Side-chain swaps in a minibinder designed against a bacterial ferredoxin-type protein

The target was a bacterial 4Fe-4S ferredoxin-type domain-containing protein.

Target sequence: MAHRFDEGSPMRVAIKLDENLCKGCMLCVEFCPKDVFESTDRLNQKGYFLPQVAHPDRCTGCMLCEHLCPDMAIEVVVQRVSRRP

Starting minibinder sequence: PPSYHLDDATAARALNRLVDRFERQPPEFAEEYEIYARKRLRFIGRARGLPERVRRFIRENAGLSGMAQMRLFRRELGASAWARAINAALNP

The predicted pose of the binder on its target:
């Protein structure tokens, strides 16, 4: 039975920002412990400035941004490396 | 572009989600939680118009870990003080 995890095994983390829900508070930019997000000058359809996922490679999957977001605009998906059966 | 204002009810809901997460901190993310807590405290500490209770709290407890300060903040000052501090920092 193969171990799914050992030292150095990659985990893939995907961060999805729903640009339609986001209202541009930038708290994710301020509070991310790994500085994954940055502010931008880009506006969504409602006229709010958007953050961006600028450094996805820094993310460790802690989920704090997902729990923080007052507008529920951030989803963090953690995928362990898995083999096909 | 419109300014974001975090109303008290929305702030309270977001804080409650975070408090539940802090109480069940996953051990593999202890460093992230500590950095996050320190960033939150520094962020609200920069606010103009911060209530003196909150400013004094931050000053008097700066020697504690960020996580210890956040737990103590909730116990001593409550969710409404947190919401006001966040709004003050967002809307200087």
């Amino acid at each position: 039975m193969a171990h799914r995890f050992d030292e150095g095994s990659p985990m893939r983390v995907a961060i999805k920002l729903d640009e339609n829900l986001c209202k541009g508070c930038m708290l994710c930019v301020e509070f991310c412990p790994k500085d994954v997000f940055e502010s931008t000058d880009r506006l969504n359809q409602k006229g709010y400035f958007l953050p961006q996922v600028a450094h996805p490679d820094r993310c460790t999957g802690c989920m704090l941004c997902e729990h923080l977001c007052p507008d529920m605009a951030i989803e963090v998906v953690v995928q362990r490396v898995s083999r096909r059966p | 572009p419109p300014s974001y204002h975090l109303d008290d009810a929305t702030a309270a809901r977001a804080l409650n989600r975070l408090v539940d997460r802090f109480e069940r901190q996953p051990p593999e993310f202890a460093e992230e939680y500590e950095i996050y807590a320190r960033k939150r405290l520094r962020f609200i500490g920069r606010a103009r118009g911060l209530p003196e209770r909150v400013r004094r709290f931050i000053r008097e407890n700066a020697g504690l870990s960020g996580m210890a300060q956040m737990r103590l903040f909730r116990r001593e000052l409550g969710a409404s003080a947190w919401a006001r501090a966040i709004n003050a920092a967002l809307n200087p």

All structures and effects on binding described here were predicted by a model, and none was measured in an experiment.

1. The first mutant carried K39F in helix 2 of the binder. In the parent, Lys39 lay against target Phe31, hydrogen-bonded to the Cys32 backbone and formed a salt bridge with Asp35. By the model, the mutant was far less likely to bind. Phenylalanine kept only the Phe31 contact, the binder shifted, and its Arg17 lost hydrogen bonds to the target backbone. An aromatic ring apparently could not make up for the lysine's charged tip.

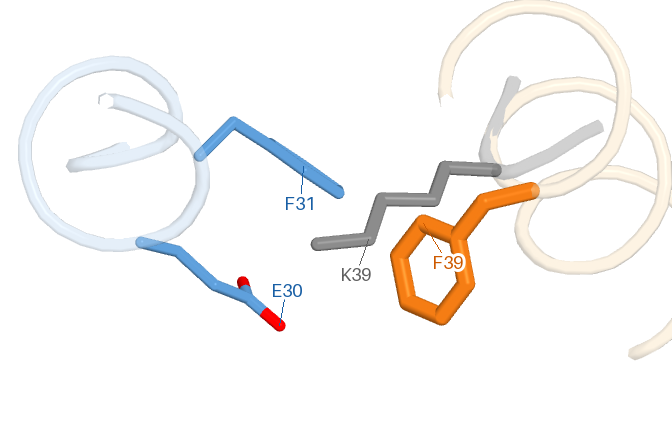
K39F near target Glu30 and Phe31, with the parent overlaid on the new pose, the old side chain gray, the new one orange and target residues blue. Dashes in these pictures mark polar contacts in a single prediction; only those that persist from model to model count as bonds in the text.

2. P2T changed the binder's N-terminal loop, where Pro2 rested on target Gly47 and Tyr48. The model judged binding less likely. Thr2 still touched Tyr48 and made hydrogen bonds to the backbone of target Lys46 and Gly47, but binder Tyr4 lost its hydrogen bond to target Asp71. The rigid proline may have helped hold this loop in position.

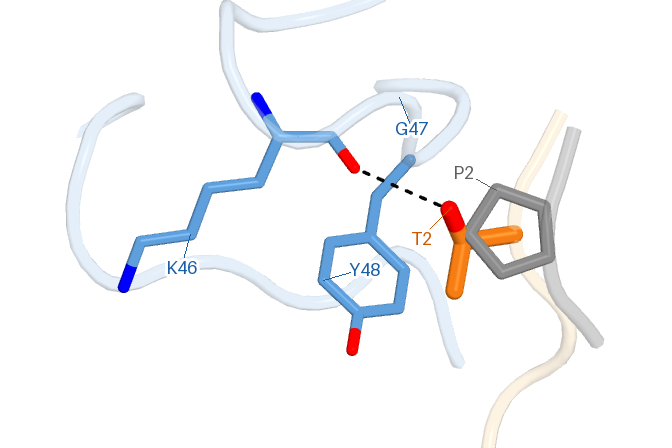
P2T beside target Lys46, Gly47 and Tyr48.

3. K39M replaced the binder lysine that engaged target Phe31, Cys32 and Asp35 with a flexible, uncharged chain of similar length. The predicted likelihood of binding fell steeply. Met39 lay against Phe31 but made neither the backbone hydrogen bond nor the salt bridge. Since methionine roughly preserves the shape of lysine, the missing ammonium group was the probable cause.

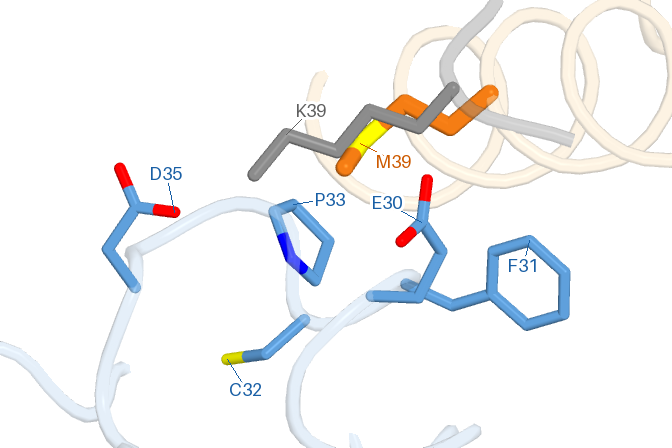
K39M with target Glu30, Phe31, Cys32, Pro33 and Asp35.

4. F29L+E32K altered a binder loop and the adjoining helix 2. Phe29 had covered target Thr60, Gly61 and Cys62, while Glu32 had touched target Pro33, Lys34 and Cys62 and hydrogen-bonded to Thr60. This mutant was much less likely to bind, according to the model, which could not place it reliably on the target. A positive charge beside target Lys34 and the loss of a broad aromatic surface were both plausible causes, and they could not be separated.

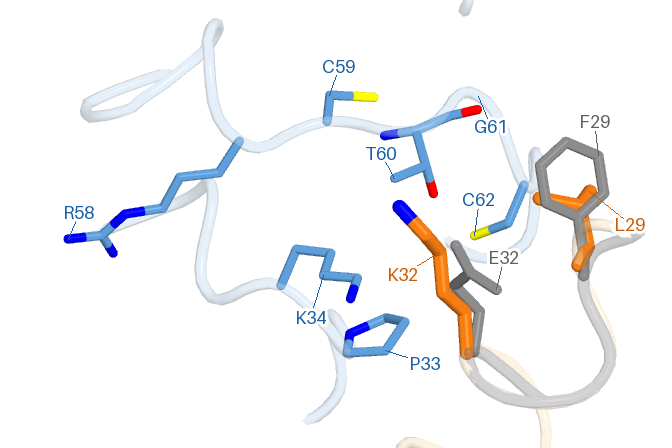
F29L+E32K overlaid on the parent's pose, with target Pro33, Lys34 and the stretch from Arg58 to Cys62.

5. R17Q+E32K combined the same charge reversal, next to target Pro33, Lys34 and Thr60, with a swap in helix 1, where binder Arg17 hydrogen-bonded to the backbone of target His67 and Cys69. Binding became far less likely in the model. No dependable arrangement of the complex emerged. Sharing E32K with the previous mutant cast suspicion on repulsion from target Lys34, although that swap was not tested alone.

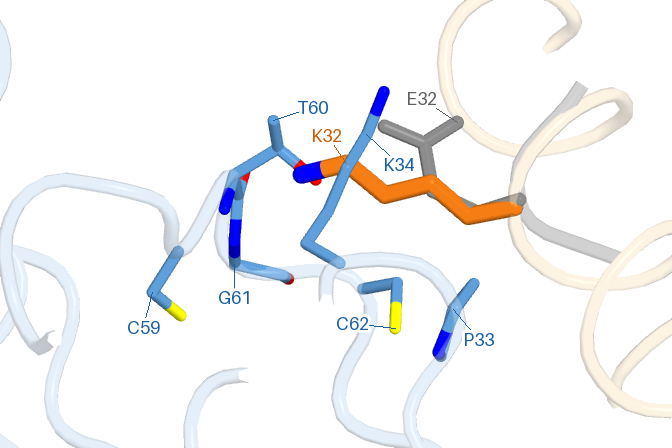
E32K overlaid on the parent's pose, near target Pro33, Lys34, Thr60 and Cys62.

6. P1L exchanged the binder's first residue, a proline that sat against target Phe49. The model rated the mutant much less likely to bind. Leu1 reached target Leu43 and Gly47 as well as Phe49, while binder Pro2 lost touch with Gly47. These contacts did not readily explain so large a decline.

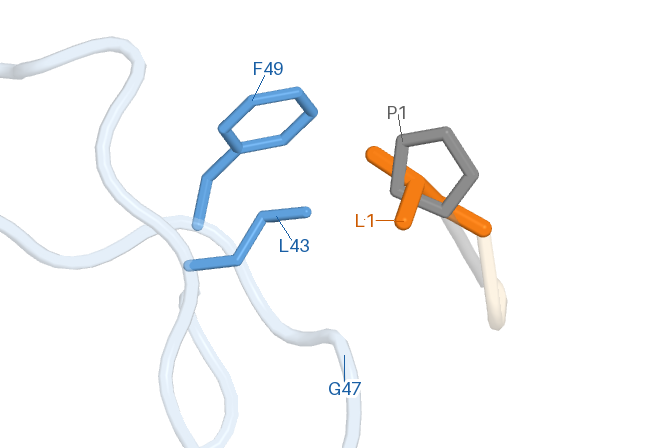
P1L among target Leu43, Gly47 and Phe49.

7. K39L put a branched hydrocarbon in helix 2, in place of the lysine that met target Phe31, Cys32 and Asp35. Its modelled chance of binding was far below the parent's, and its position on the target was uncertain. Aromatic, flexible and branched replacements had thus fared alike, suggesting that this site needed the lysine's charge and hydrogen bond more than a hydrophobic surface.

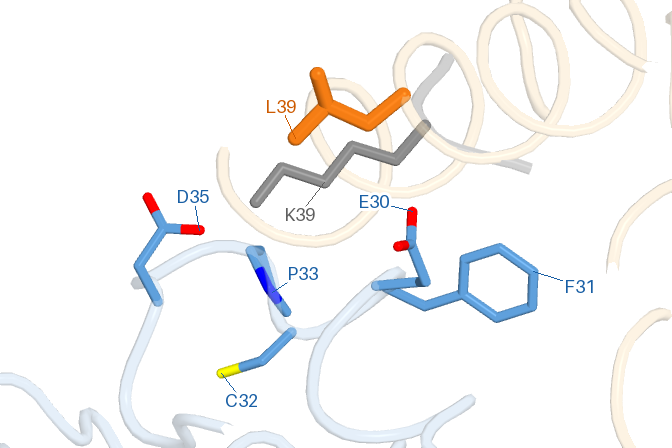
K39L overlaid on the parent's pose, with target Glu30 to Pro33 and Asp35.

8. L18R+F29N changed binder Leu18, which leaned from helix 1 onto target His67 and Leu68, and binder Phe29, which lay over target Thr60 to Cys62. By the model, the pair made binding much less likely. The complex was too uncertain for new contacts to be assigned. Each swap put a polar group where a hydrophobic one had fitted, so either could have been responsible.

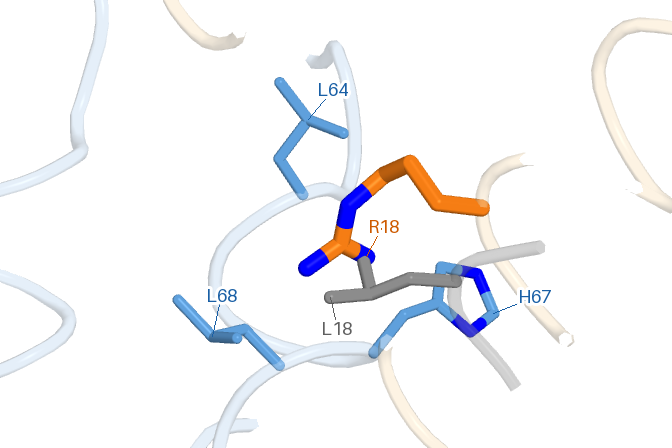
L18R near target Leu64, His67 and Leu68.

9. A14V+E32D enlarged one binder side chain and shortened another. Ala14 in helix 1 had only grazed target His67, Leu68 and Pro70, and Glu32 had met target Pro33, Lys34, Thr60 and Cys62. The mutant was more likely to bind, by the model, and replaced the starting design as the parent. Val14 settled against target Leu68 and Pro70. Asp32 gave up Cys62 but kept Pro33 and the Thr60 hydrogen bond, and it formed a salt bridge with target Lys34. Fuller hydrophobic packing, a better-placed carboxylate or both may have produced the gain.

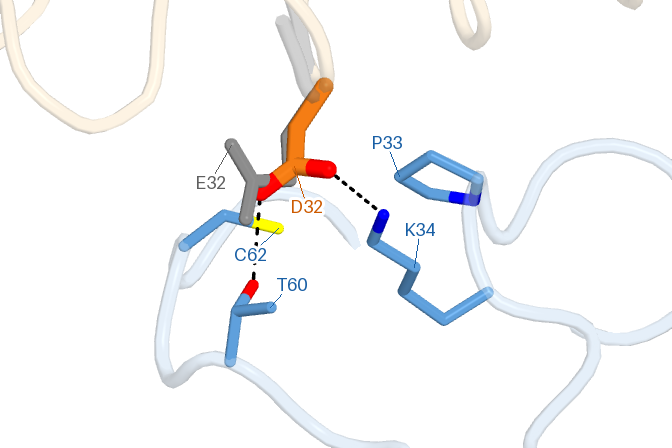
E32D with target Pro33, Lys34, Thr60 and Cys62.

10. F43L trimmed a helix 2 residue whose ring spanned target Leu27, Glu30 and Phe31. The predicted chance of binding dropped sharply. Leu43 retained Glu30 and Phe31 but no longer reached Leu27, and binder Tyr4 came away from target Asp71. Leucine was probably too small to cover this face of the target helix.

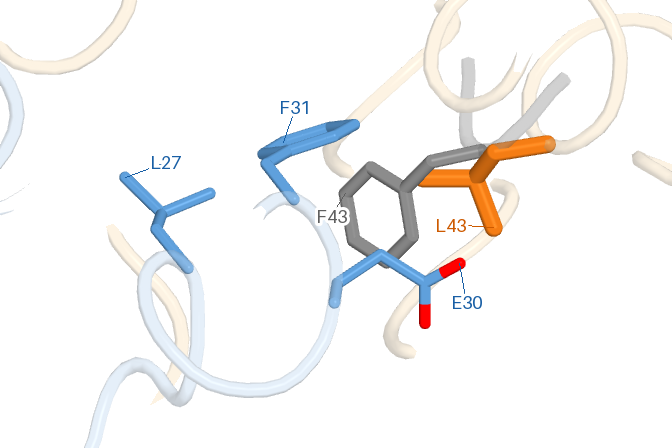
F43L facing target Leu27, Glu30 and Phe31.

11. R40M removed a charge from helix 2, where Arg40 lay against target Phe31. The model found this mutant more likely to bind, and it became the parent. Met40 touched the same ring, so the contacts alone did not account for the difference. Arginine had made no polar bond to the target, and a neutral, hydrophobic chain may simply have been easier to bury beside phenylalanine.

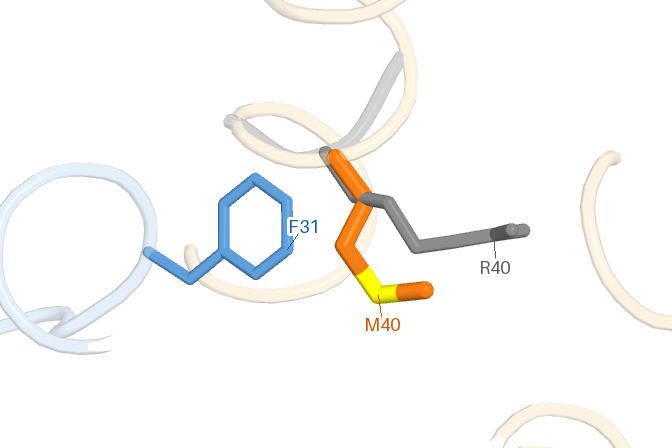
R40M next to target Phe31.

12. W82F swapped a tryptophan in binder helix 5 that had no consistent contact with the target. Binding was predicted to be more likely, and the swap was carried forward. Phe82 also stayed off the target, although binder Arg13 gained a contact with target Met72. Any benefit was presumably indirect, perhaps arising from how the binder's own helices fitted together.

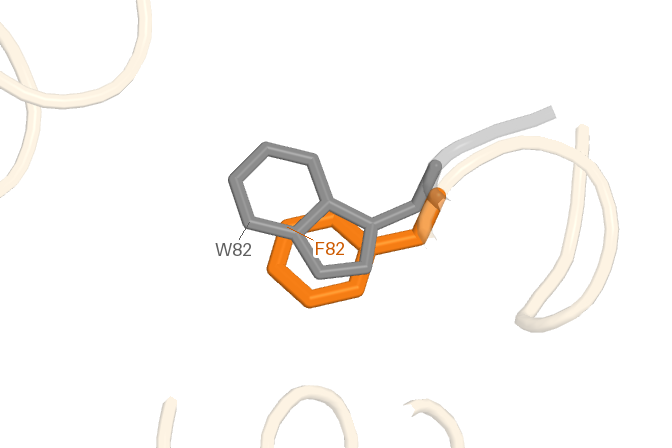
W82F in the binder, with no target residue near enough to be drawn.

13. F43L+I86L changed the ring that covered target Leu27, Glu30 and Phe31, together with a helix 5 isoleucine that just brushed Leu27 and Phe31. The result was less likely to bind than the parent, by the model. Leu43 again lost Leu27, but Leu86 now pressed on target Leu27 and Phe31, and binder Leu90 reached Phe31. Binder Arg13 lost its hold on target Pro70 and Met72. The decline was milder than for F43L alone, hinting at partial compensation from helix 5, though the parents differed.

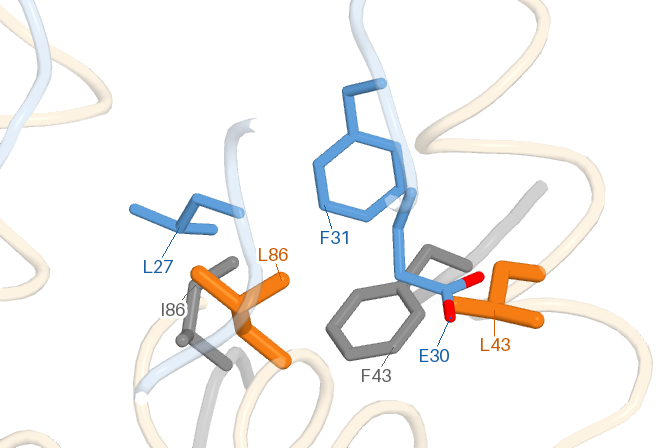
F43L+I86L around target Leu27, Glu30 and Phe31.

14. M40Y introduced an aromatic ring in helix 2, where Met40 contacted target Phe31. The modelled likelihood of binding went down. Tyr40 still met Phe31, and binder Arg21 and Tyr33 gained hydrogen bonds to the backbone of target Cys62, while binder Arg13 left target Met72. Arginine, methionine and tyrosine all touched Phe31, so methionine's advantage may have lain in being both nonpolar and pliable.

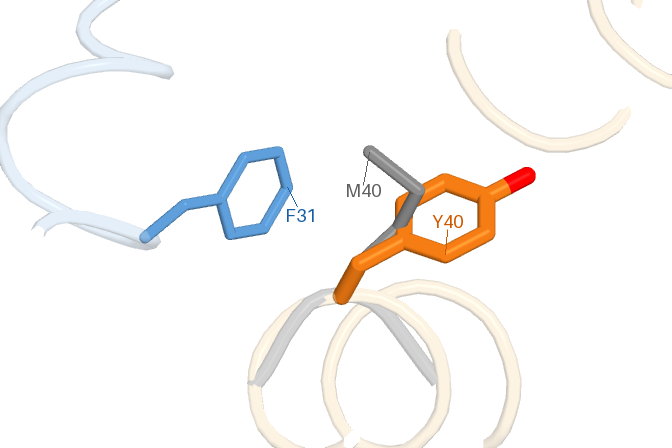
M40Y next to target Phe31.

15. V14I+R46S lengthened the helix 1 valine that touched target Leu68 and replaced the helix 2 arginine that formed a salt bridge with target Glu30. The model considered this mutant far less likely to bind. Ile14 contacted target Pro70 instead of Leu68, and Ser46 made no lasting contact. Loss of the salt bridge was a natural explanation, but a poorer fit of isoleucine could not be excluded.

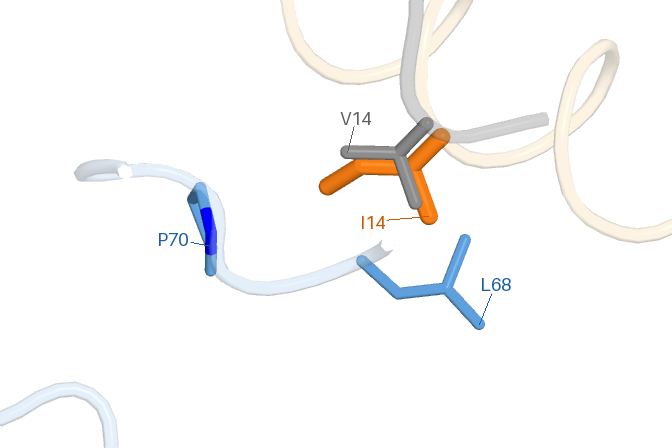
V14I with target Leu68 and Pro70.

16. Y4A cut back a tyrosine in the binder's N-terminal loop that lay against target Lys23, Cys25 and Asp71 and hydrogen-bonded to the last of these. Binding was much less likely, according to the model. Ala4 reached only Cys25. Binder Arg13 also lost target Pro70 and Met72, and binder Leu90 lost target Leu27. The tyrosine's ring and hydroxyl seemed to bridge separate target loops and steady contacts beyond their own.

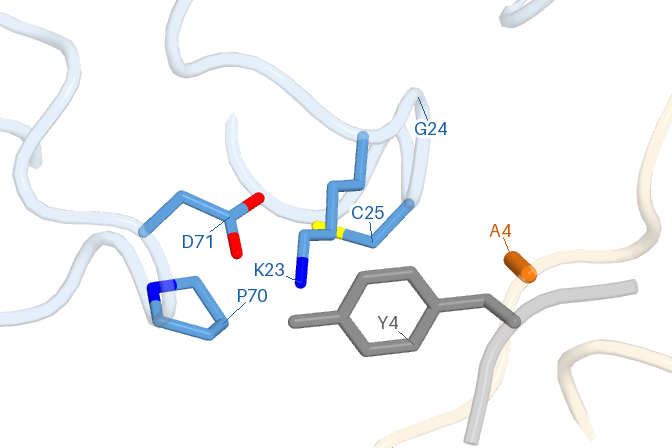
Y4A with target Lys23, Gly24, Cys25, Pro70 and Asp71.

17. R17M replaced the helix 1 arginine that hydrogen-bonded to the backbone of target His67. By the model, the mutant was about as likely to bind as the parent, which was retained. Met17 lay against target His67 and Leu68, and binder Arg13 gained a hydrogen bond to the backbone of target Cys69. These additions may have balanced the lost bond.

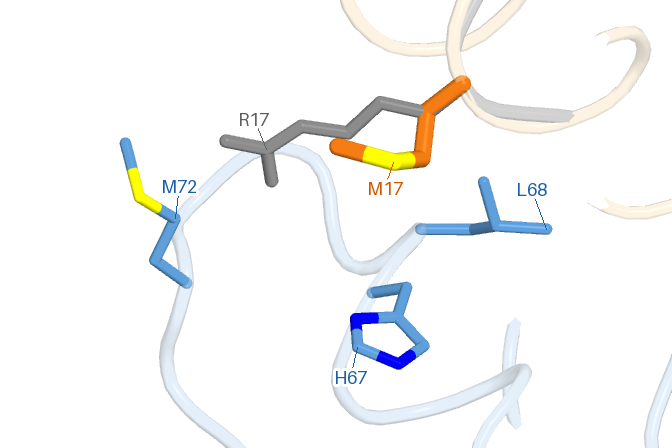
R17M near target His67, Leu68 and Met72.

18. R21E reversed a charge in helix 1, where Arg21 both touched and hydrogen-bonded to target His67. The swap made binding less likely in the model. Glu21 contacted target Leu64 and His67 without the hydrogen bond, while binder Arg17 moved its own bond from the backbone of His67 to the side chain. The site probably suited a long hydrogen-bond donor better than a carboxylate.

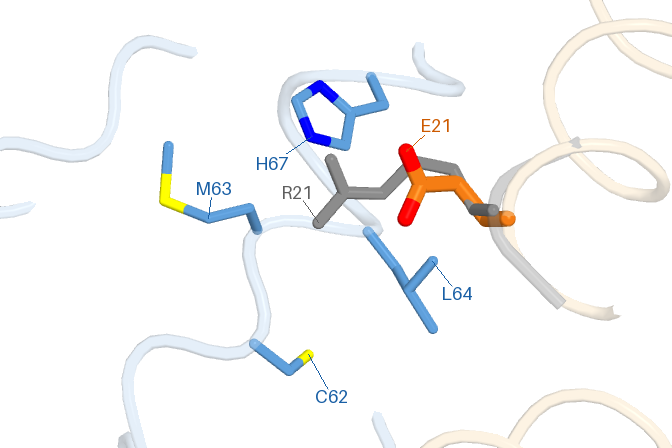
R21E with target Cys62, Met63, Leu64 and His67.

The best design overall was mutant 12, which carried A14V+E32D+R40M+W82F. The model rated it far more likely to bind than the starting design and predicted its interface with confidence.

Final minibinder sequence: PPSYHLDDATAARVLNRLVDRFERQPPEFAEDYEIYARKMLRFIGRARGLPERVRRFIRENAGLSGMAQMRLFRRELGASAFARAINAALNP

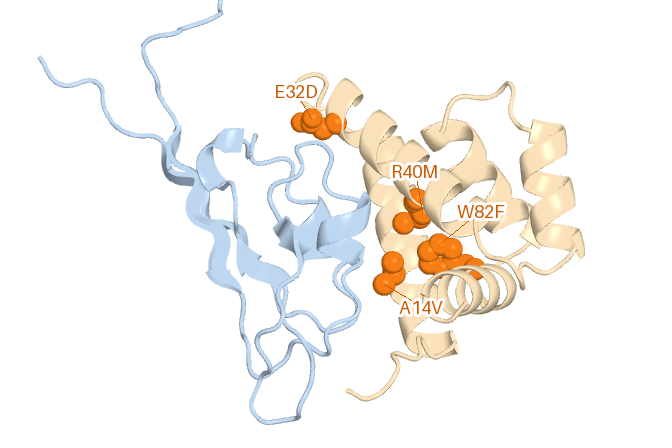
The final complex, with the target pale blue, the binder pale orange and the side chains of A14V+E32D+R40M+W82F as orange spheres.

Taken together, the predictions favored hydrophobic cover for the target's helices, bordered by matching charges. At target Leu27 and Phe31, the preferred binder residues were a full aromatic ring at position 43 and a flexible, nonpolar methionine at 40. Binder Tyr36, which was never varied, spanned target Phe31, Leu64 and Leu68. The clearest polar requirement was binder Lys39, directed at target Asp35 and the Cys32 backbone. In the binder's N-terminal loop, the model preferred prolines at 1 and 2 and a tyrosine at 4 reaching target Asp71. In helix 1 it preferred arginine to glutamate at 21, opposite target His67, but accepted either arginine or methionine at 17. Away from the interface, it favored phenylalanine over tryptophan at 82.

Other preferences rested only on paired swaps and were less certain. These were binder Val14 and Leu18 against target Leu68, binder Phe29 over target Thr60 to Cys62, binder Asp32 beside target Lys34, and binder Arg46 beside target Glu30. The predictions argued against hydrophobic replacements for binder Lys39, smaller side chains at 4 or 43 and, more tentatively, a positive charge at 32. They also gave no support to adding contacts for their own sake, since the swaps at binder positions 1 and 2 reached more of the target yet were modelled as less likely to bind.